# Editing a nanobody against alkylmercury lyase

The target was alkylmercury lyase from Actinomycetes, possibly a single domain of it: MEIELAVVPDCPNAEAARQVLRQALAEIELDGAALVTRVVSSEAEAREIGFVGSPSIRFNGQDPFVEPGQQVGLSCRMYRTPAGLRGVPGVQAVRQALLDALTAESP

The starting nanobody, numbered sequentially like the target, was: EVQLVESGGGLVQPGGSLRLSCAASGGTISSRLIGWFRQAPGKEREFVAAIYWKVGYIAYADSVKGRFTISADNSKNTAYLQMNSLKPEDTAVYYCAKIRLSGDHDWGQGTLVTVSS

This is the structural model for those sequences.
Amino acid sequence: MEIELAVVPDCPNAEAARQVLRQALAEIELDGAALVTRVVSSEAEAREIGFVGSPSIRFNGQDPFVEPGQQVGLSCRMYRTPAGLRGVPGVQAVRQALLDALTAESP
Amino acid sequence: EVQLVESGGGLVQPGGSLRLSCAASGGTISSRLIGWFRQAPGKEREFVAAIYWKVGYIAYADSVKGRFTISADNSKNTAYLQMNSLKPEDTAVYYCAKIRLSGDHDWGQGTLVTVSS
């Protein structure tokens, strides 16, 4: 499992996203997690990886939160959470998406 | 170090039921992500169901939703796969596994399920 946080330079939500991701990992007590931060600084790079805004969380190169109609770009991103619209996804949503990615991996 | 042993496989007619067991030793299953996988002849091993009891997570492959139920009995350190409404396409060797973030899972030896008229 590769876990990547993709952000634009100076993203104001980068640290908050990192903290949400760390909390989700801690709650499931799974060993071996490596978190890599990627800075996406060009439209060409955003197109190459399918980056739809900052911050994005990616499991094995796939963003589990991409919605239909979202466009590739270097913009700020909003997430729907139980507490309303936020600049980062909720911890439970990240935990669920992480567990789903683990079970979807080819054995 | 956990060791997993599957049992409960056999020959069953279409529409029948079987319950598979995954007995664990050397570690507790309730605090681990435990999965069932299957491999039909000539096919790749595929995901069937998973449980992480401690966090309340359960998942199923689309092909088995509504027919299969995964559960755990912590007093026996055993996970179960209740398979109902079995179809010939469910014929496979079924493996229990401790799922790991690395992708290098800890596999049992497998139990054969044959669904045939």

All structures and binding outcomes here are computed predictions, with no experimental measurements behind them.

## Mutant 1

L33->T, S102->L and G103->H together were predicted to diminish binding sharply. In the starting design, the binder's CDR1 residue L33 lay against target L99, L102 and T103, while its CDR3 residues S102 and G103 only grazed the target. The mutant had no reliable modelled pose. Shortening the leucine may have cost hydrophobic contact, but the edits could not be separated. The start remained the reference.

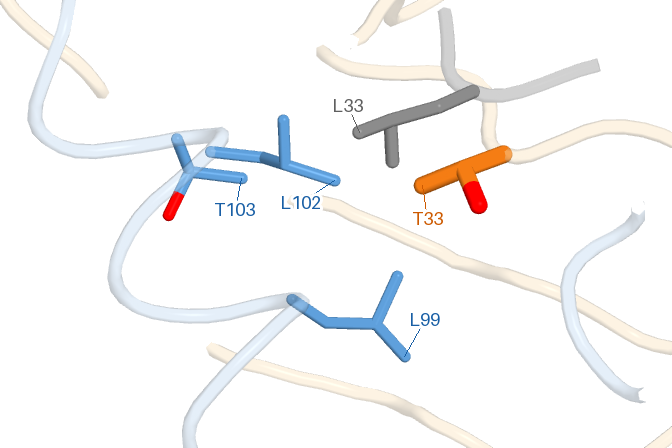
L33->T beside target L99, L102 and T103, with the old side chain gray, the new one orange and target residues blue. Throughout, dashed lines are the polar contacts of just the one model drawn; the text goes by what most predictions agree on, which may be fewer bonds.

## Mutant 2

L101->G in CDR3 was predicted to boost binding. The leucine had touched target M1, L30, A33 and L102 and formed a backbone hydrogen bond with M1. Glycine gave up the packing but kept that bond, and both it and binder S102 gained backbone bonds to target D31. Binder K54 lost its salt bridge to target E29.

Glycine is small and unusually flexible, so it probably let CDR3 pair more closely with the target's loop. This mutant became the reference.

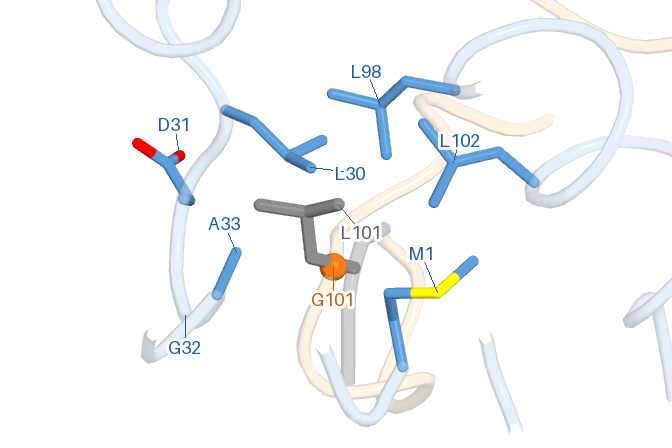
L101->G with target M1, L30, D31, G32, A33 and L102.

## Mutant 3

With S31->T, R32->K and R100->K, predicted binding was improved. In the binder's CDR1, T31 lightly touched target E29, where serine had made no steady contact, and K32 kept the arginine's salt bridge to E29. In CDR3, K100 settled against target D31, which the arginine had only brushed.

Both lysines preserved positive charge beside an acidic loop and may have fitted it better. No edit could be credited alone, and all three entered the reference.

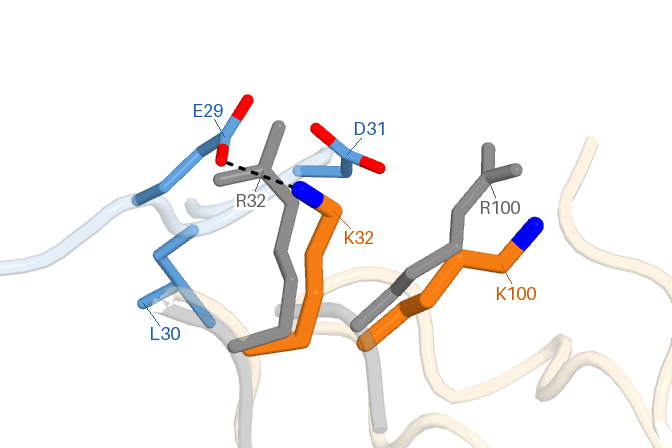
R100->K and R32->K near target E29, L30 and D31.

## Mutant 4

The combination T31->I, Y52->F and Y57->N was predicted to destabilize the complex severely. The binder's CDR2 residue Y57 had stretched along target Q96, L99, D100 and T103, hydrogen bonding to D100, T103 and the L99 backbone. Asparagine bonded to target R95 and Q96 instead.

Binder F52, lacking a hydroxyl, lost the bond to the target's E29 backbone, though it packed against I28, R95 and L99. Binder I31 made no steady contact, and the salt bridges from binder K32 and K98 to target E29 and D31 disappeared. The new contacts apparently could not replace the old network, and the reference was kept.

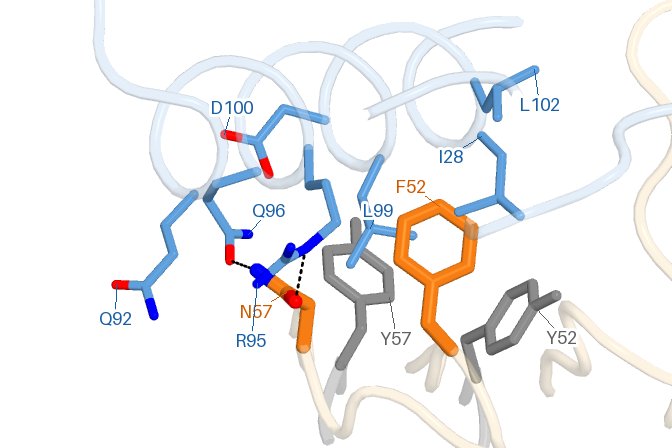
Y57->N and Y52->F among target I28, R95, Q96, L99 and D100.

## Mutant 5

Predicted binding was greatly reduced by Y52->D, I99->E and G101->T, and no dependable pose emerged. Binder Y52 had rested on target I28, I99 had skimmed target L102 and T103, and G101 had paired with the target backbone. Adding carboxylates near hydrophobic residues and an acidic loop was plausibly costly, as was restricting the glycine position. None of the edits was kept.

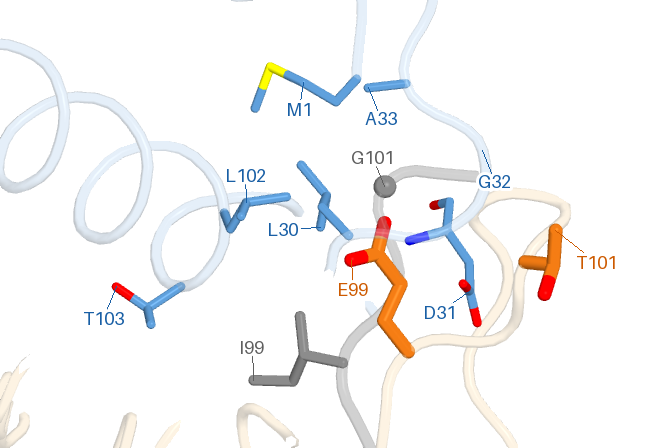
G101->T and I99->E, laid onto the earlier design's pose, with target M1, D31, L102 and T103.

## Mutant 6

T31->Y was predicted to diminish binding. Like the threonine, the tyrosine made only glancing contact with target E29. Binder K32 lost its salt bridge to E29 while K54 gained one, binder K100 left target D31, and binder Y52 switched its bond from the target's E29 backbone to that of I28. The large ring seemed to disturb its neighbours without adding anything itself, so T31 stayed.

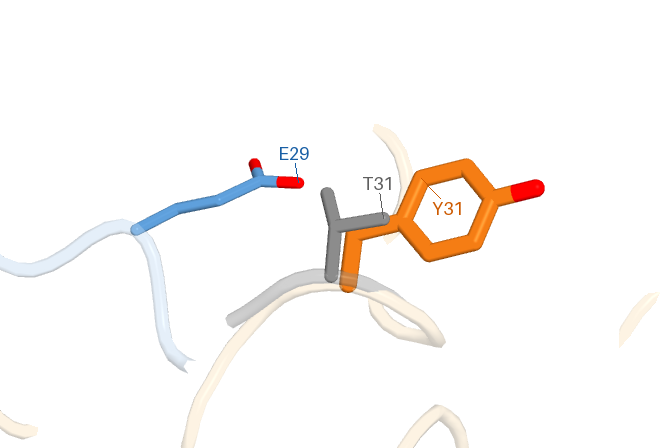
T31->Y next to target E29.

## Mutant 7

A50->T in CDR2 was predicted to destabilize the complex strongly. Both alanine and threonine only grazed target T103, but in the mutant, binder Y57 no longer packed against that residue. A branched side chain may have crowded the spot where the tyrosine met the target's helix. The reference retained alanine.

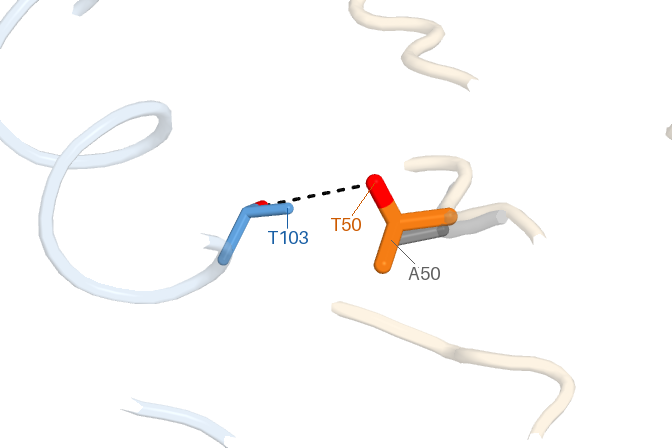
A50->T next to target T103.

## Mutant 8

For Y52->F, Y57->D and S102->I, predicted binding was heavily reduced, with no trustworthy pose. The edits removed the hydroxyl of binder Y52, replaced the ring of Y57 with a negative charge near target D100, and added bulk at binder S102, which had bonded to the backbone of target D31 and G32. Any of these could have contributed, and the reference stood.

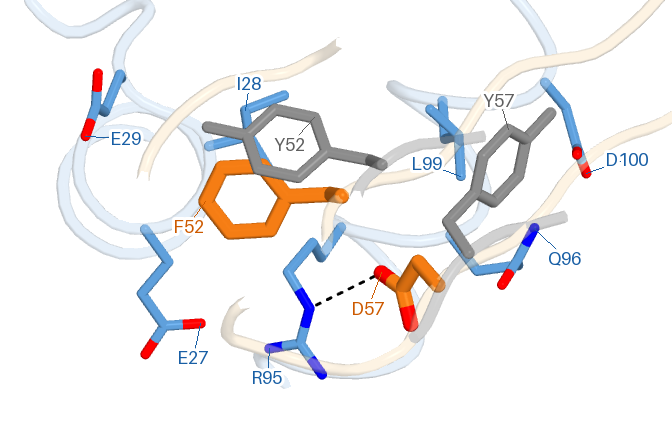
Y57->D and Y52->F with target I28, E29, Q96, L99 and D100.

## Mutant 9

Y57->W, K100->R and G101->P were jointly predicted to diminish binding drastically. The mutant could not be placed with confidence. Tryptophan lacks tyrosine's hydroxyl, and proline has no backbone NH to donate, a likely problem where binder G101 had paired with target M1 and D31. The effect of restoring arginine beside target D31 could not be isolated. All three edits were dropped.

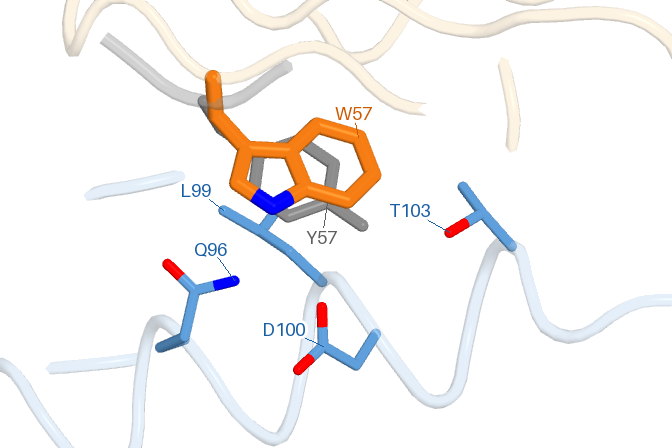
Y57->W with target Q96, L99, D100 and T103.

## Mutant 10

On its own, Y57->L was predicted to destabilize the complex greatly. No reliable pose remained. Leucine is hydrophobic, but it has neither tyrosine's reach nor a polar tip for target D100 and T103. Hydrophobicity alone therefore seemed insufficient here, and the reference kept Y57.

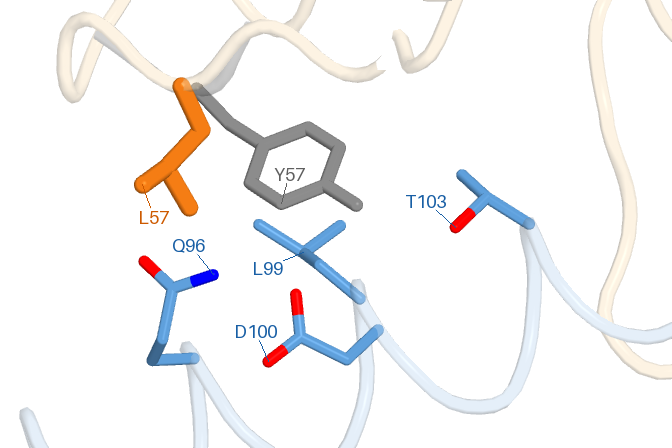
Y57->L with target Q96, L99, D100 and T103.

## Mutant 11

Y57->H left predicted binding much reduced. Histidine touched target L99 and hydrogen bonded to Q96, but lost the contacts with D100 and T103. Elsewhere, binder Y52 and S102 lost bonds to the target's loop, and framework W107 left target P107. A polar ring was apparently not enough if it could not span the same stretch of helix. The edit was discarded.

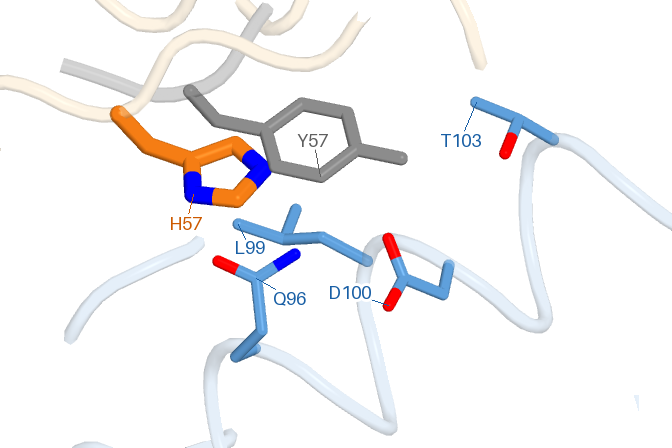
Y57->H alongside target Q96, L99, D100 and T103.

## Mutant 12

L33->N was predicted to diminish binding severely, and the pose became uncertain. The binder's leucine had nestled against target L99 and L102. Asparagine is similar in size, but its amide needs hydrogen-bond partners that leucine side chains cannot supply. Together with mutant 1, this suggested a need for a nonpolar residue, and L33 stayed.

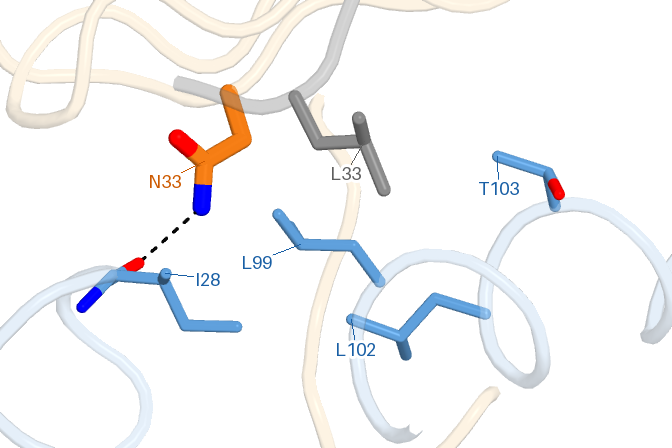
L33->N near target I28, L99, L102 and T103.

## Mutant 13

V55->D in CDR2 was predicted to destabilize the complex substantially. Valine had leaned on target R95, and aspartate kept that contact and added a salt bridge. Binder T31 also gained a bond to target E29, while binder Y52 moved its bond from the target's E29 backbone to E27, and binder S102 lost its bond to target D31.

These contacts did not clearly explain the result. Stripping water from a carboxylate may have cost more than the salt bridge repaid. V55 was retained.

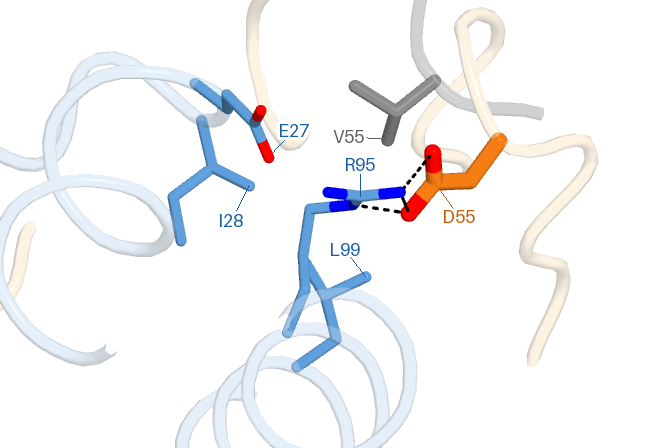
V55->D with target E27, I28, R95 and L99.

## Mutant 14

With K32->Y, K100->G and G101->L, predicted binding was sharply reduced. Binder Y32 lost the salt bridge to target E29, and G100 lost the packing against target D31. Binder L101 regained contact with target M1 and L30 but gave up the backbone bond to D31, and binder K98 lost its salt bridge there too. Weaker engagement of the acidic loop was a likely cause, though no single edit could be blamed. The reference was unchanged.

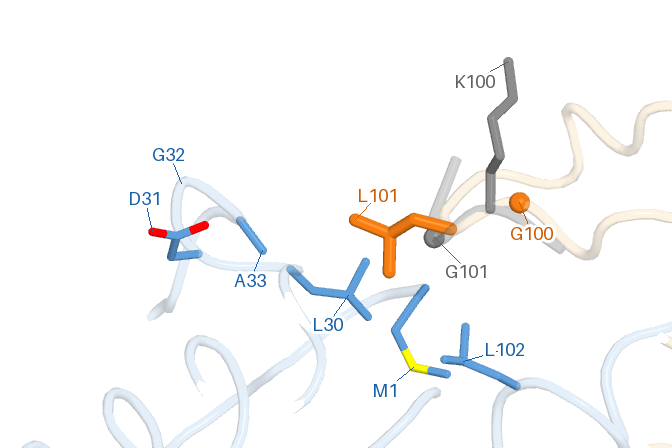
G101->L and K100->G with target M1, L30, D31 and L102.

## Mutant 15

Y57->S was predicted to diminish binding greatly, leaving no credible pose. Serine has a hydroxyl, but no ring to cover target Q96 and L99 or to carry that hydroxyl toward D100 and T103. The position seemed to need tyrosine's shape and polar tip together, so Y57 stayed.

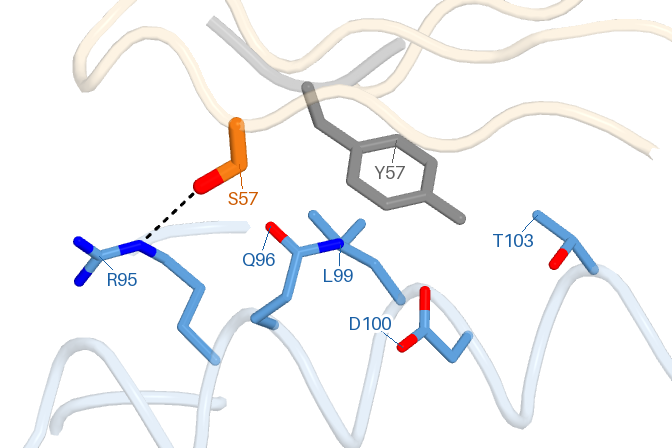
Y57->S near target R95, Q96, L99, D100 and T103.

## Mutant 16

A50->V was predicted to destabilize the complex strongly. Valine, like alanine, only skimmed target T103. Binder Y52 shifted its bond from the target's E29 backbone to I28, and binder S102 lost its bond to target D31. Since polar threonine and nonpolar valine both fared badly, branched bulk was the likelier problem, although the contacts showed no direct cause. Alanine was kept.

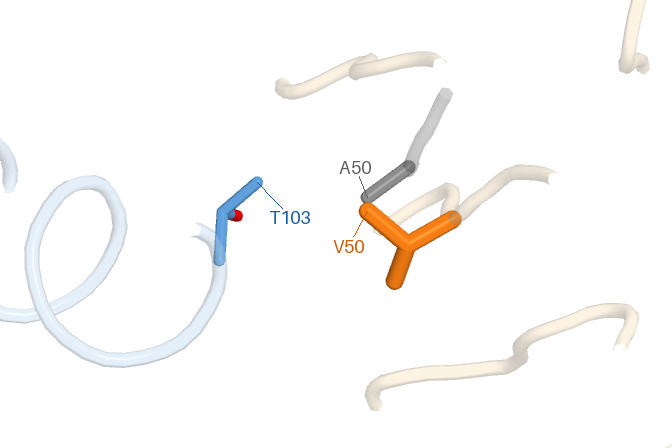
A50->V beside target T103.

## Mutant 17

Y52->H was predicted to boost binding. Histidine still packed against target I28, but bonded to the backbone of I28 instead of E29. Binder T31 now packed against and hydrogen bonded to target E29, and binder K32 added a salt bridge to target D31, while binder S102 lost its bond to D31.

The same backbone switch had occurred in poorer mutants, so it was unlikely to be the whole explanation. The smaller ring may have let CDR1 approach the acidic loop more closely. This mutant became the reference.

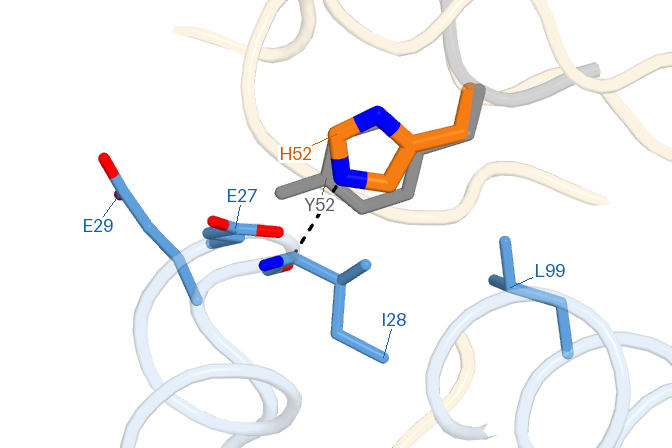
Y52->H with target E27, I28, E29 and L99.

## Mutant 18

Predicted binding was greatly reduced by T31->S, H52->N and V55->I. Binder S31 kept the hydrogen bond to target E29 but lost the packing, and N52 hardly reached target I28 and lost the backbone bond. Binder I55 added contact with target L99 alongside R95. Binder K32 lost its bridge to target D31, and framework F37 left target P107. The smaller side chains may have loosened the hold on the loop, but the edits were not isolated, and none was kept.

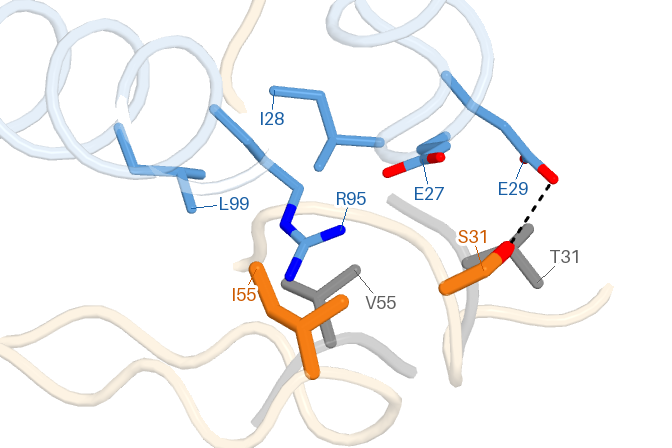
V55->I and T31->S near target I28, E29, R95 and L99.

## Mutant 19

K98->G in CDR3 was predicted to diminish binding. The lysine had formed a salt bridge with target D31, whereas glycine made no steady contact. Binder K32 also lost its bridge to target E29, which binder K54 took up. Here a charged side chain appeared to be worth more than flexibility, and K98 stayed.

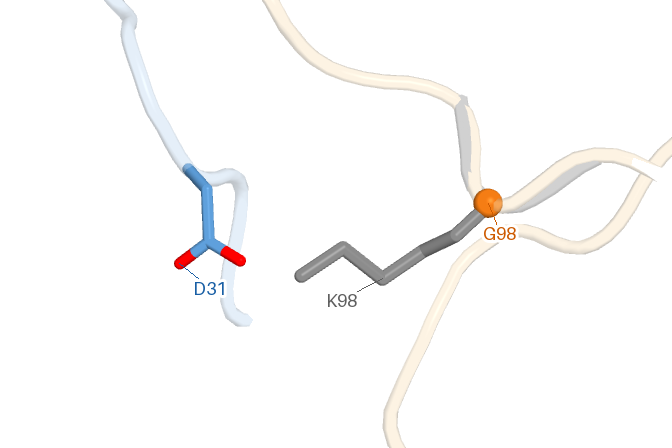
K98->G near target D31.

## What the predictions favor

The best design was mutant 17, which carried S31->T, R32->K, Y52->H, R100->K and L101->G. Its modelled interface was confident, and its predicted binding was greatly improved over the start.

Final sequence: EVQLVESGGGLVQPGGSLRLSCAASGGTISTKLIGWFRQAPGKEREFVAAIHWKVGYIAYADSVKGRFTISADNSKNTAYLQMNSLKPEDTAVYYCAKIKGSGDHDWGQGTLVTVSS

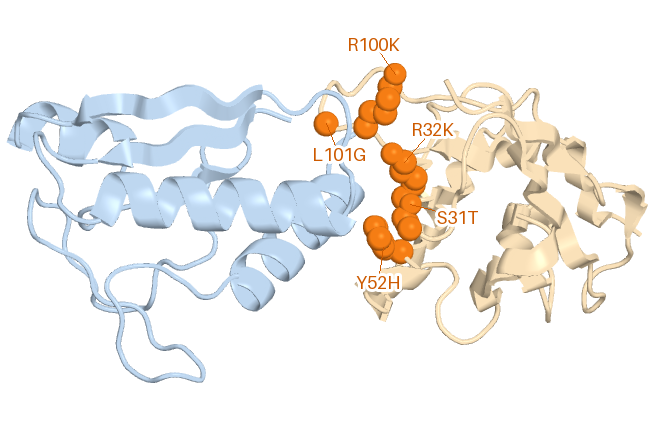
The whole final complex, with the target pale blue, the binder pale orange and side chains that differ from the start as orange spheres.

Along the target's helix from R95 to T103, the predictions favored binder Y57 for both packing and hydrogen bonding, nonpolar L33 against target L99 and L102, uncharged V55 against target R95, and a small A50. Framework F47 met target T103, and F37, R45 and W107 met target P107, though these were never varied.

Around target I28 to G32, they favored positive charge from binder K32, K98 and K100, a compact T31, and a small hydrogen-bonding ring at H52. Binder G101 appeared best for backbone pairing with target M1 and D31.

The changes to avoid, by these predictions, were replacing binder Y57, making position 33 polar, adding branched bulk at 50, a large ring at 31 or an acid at 55, and removing the lysines facing the acidic loop.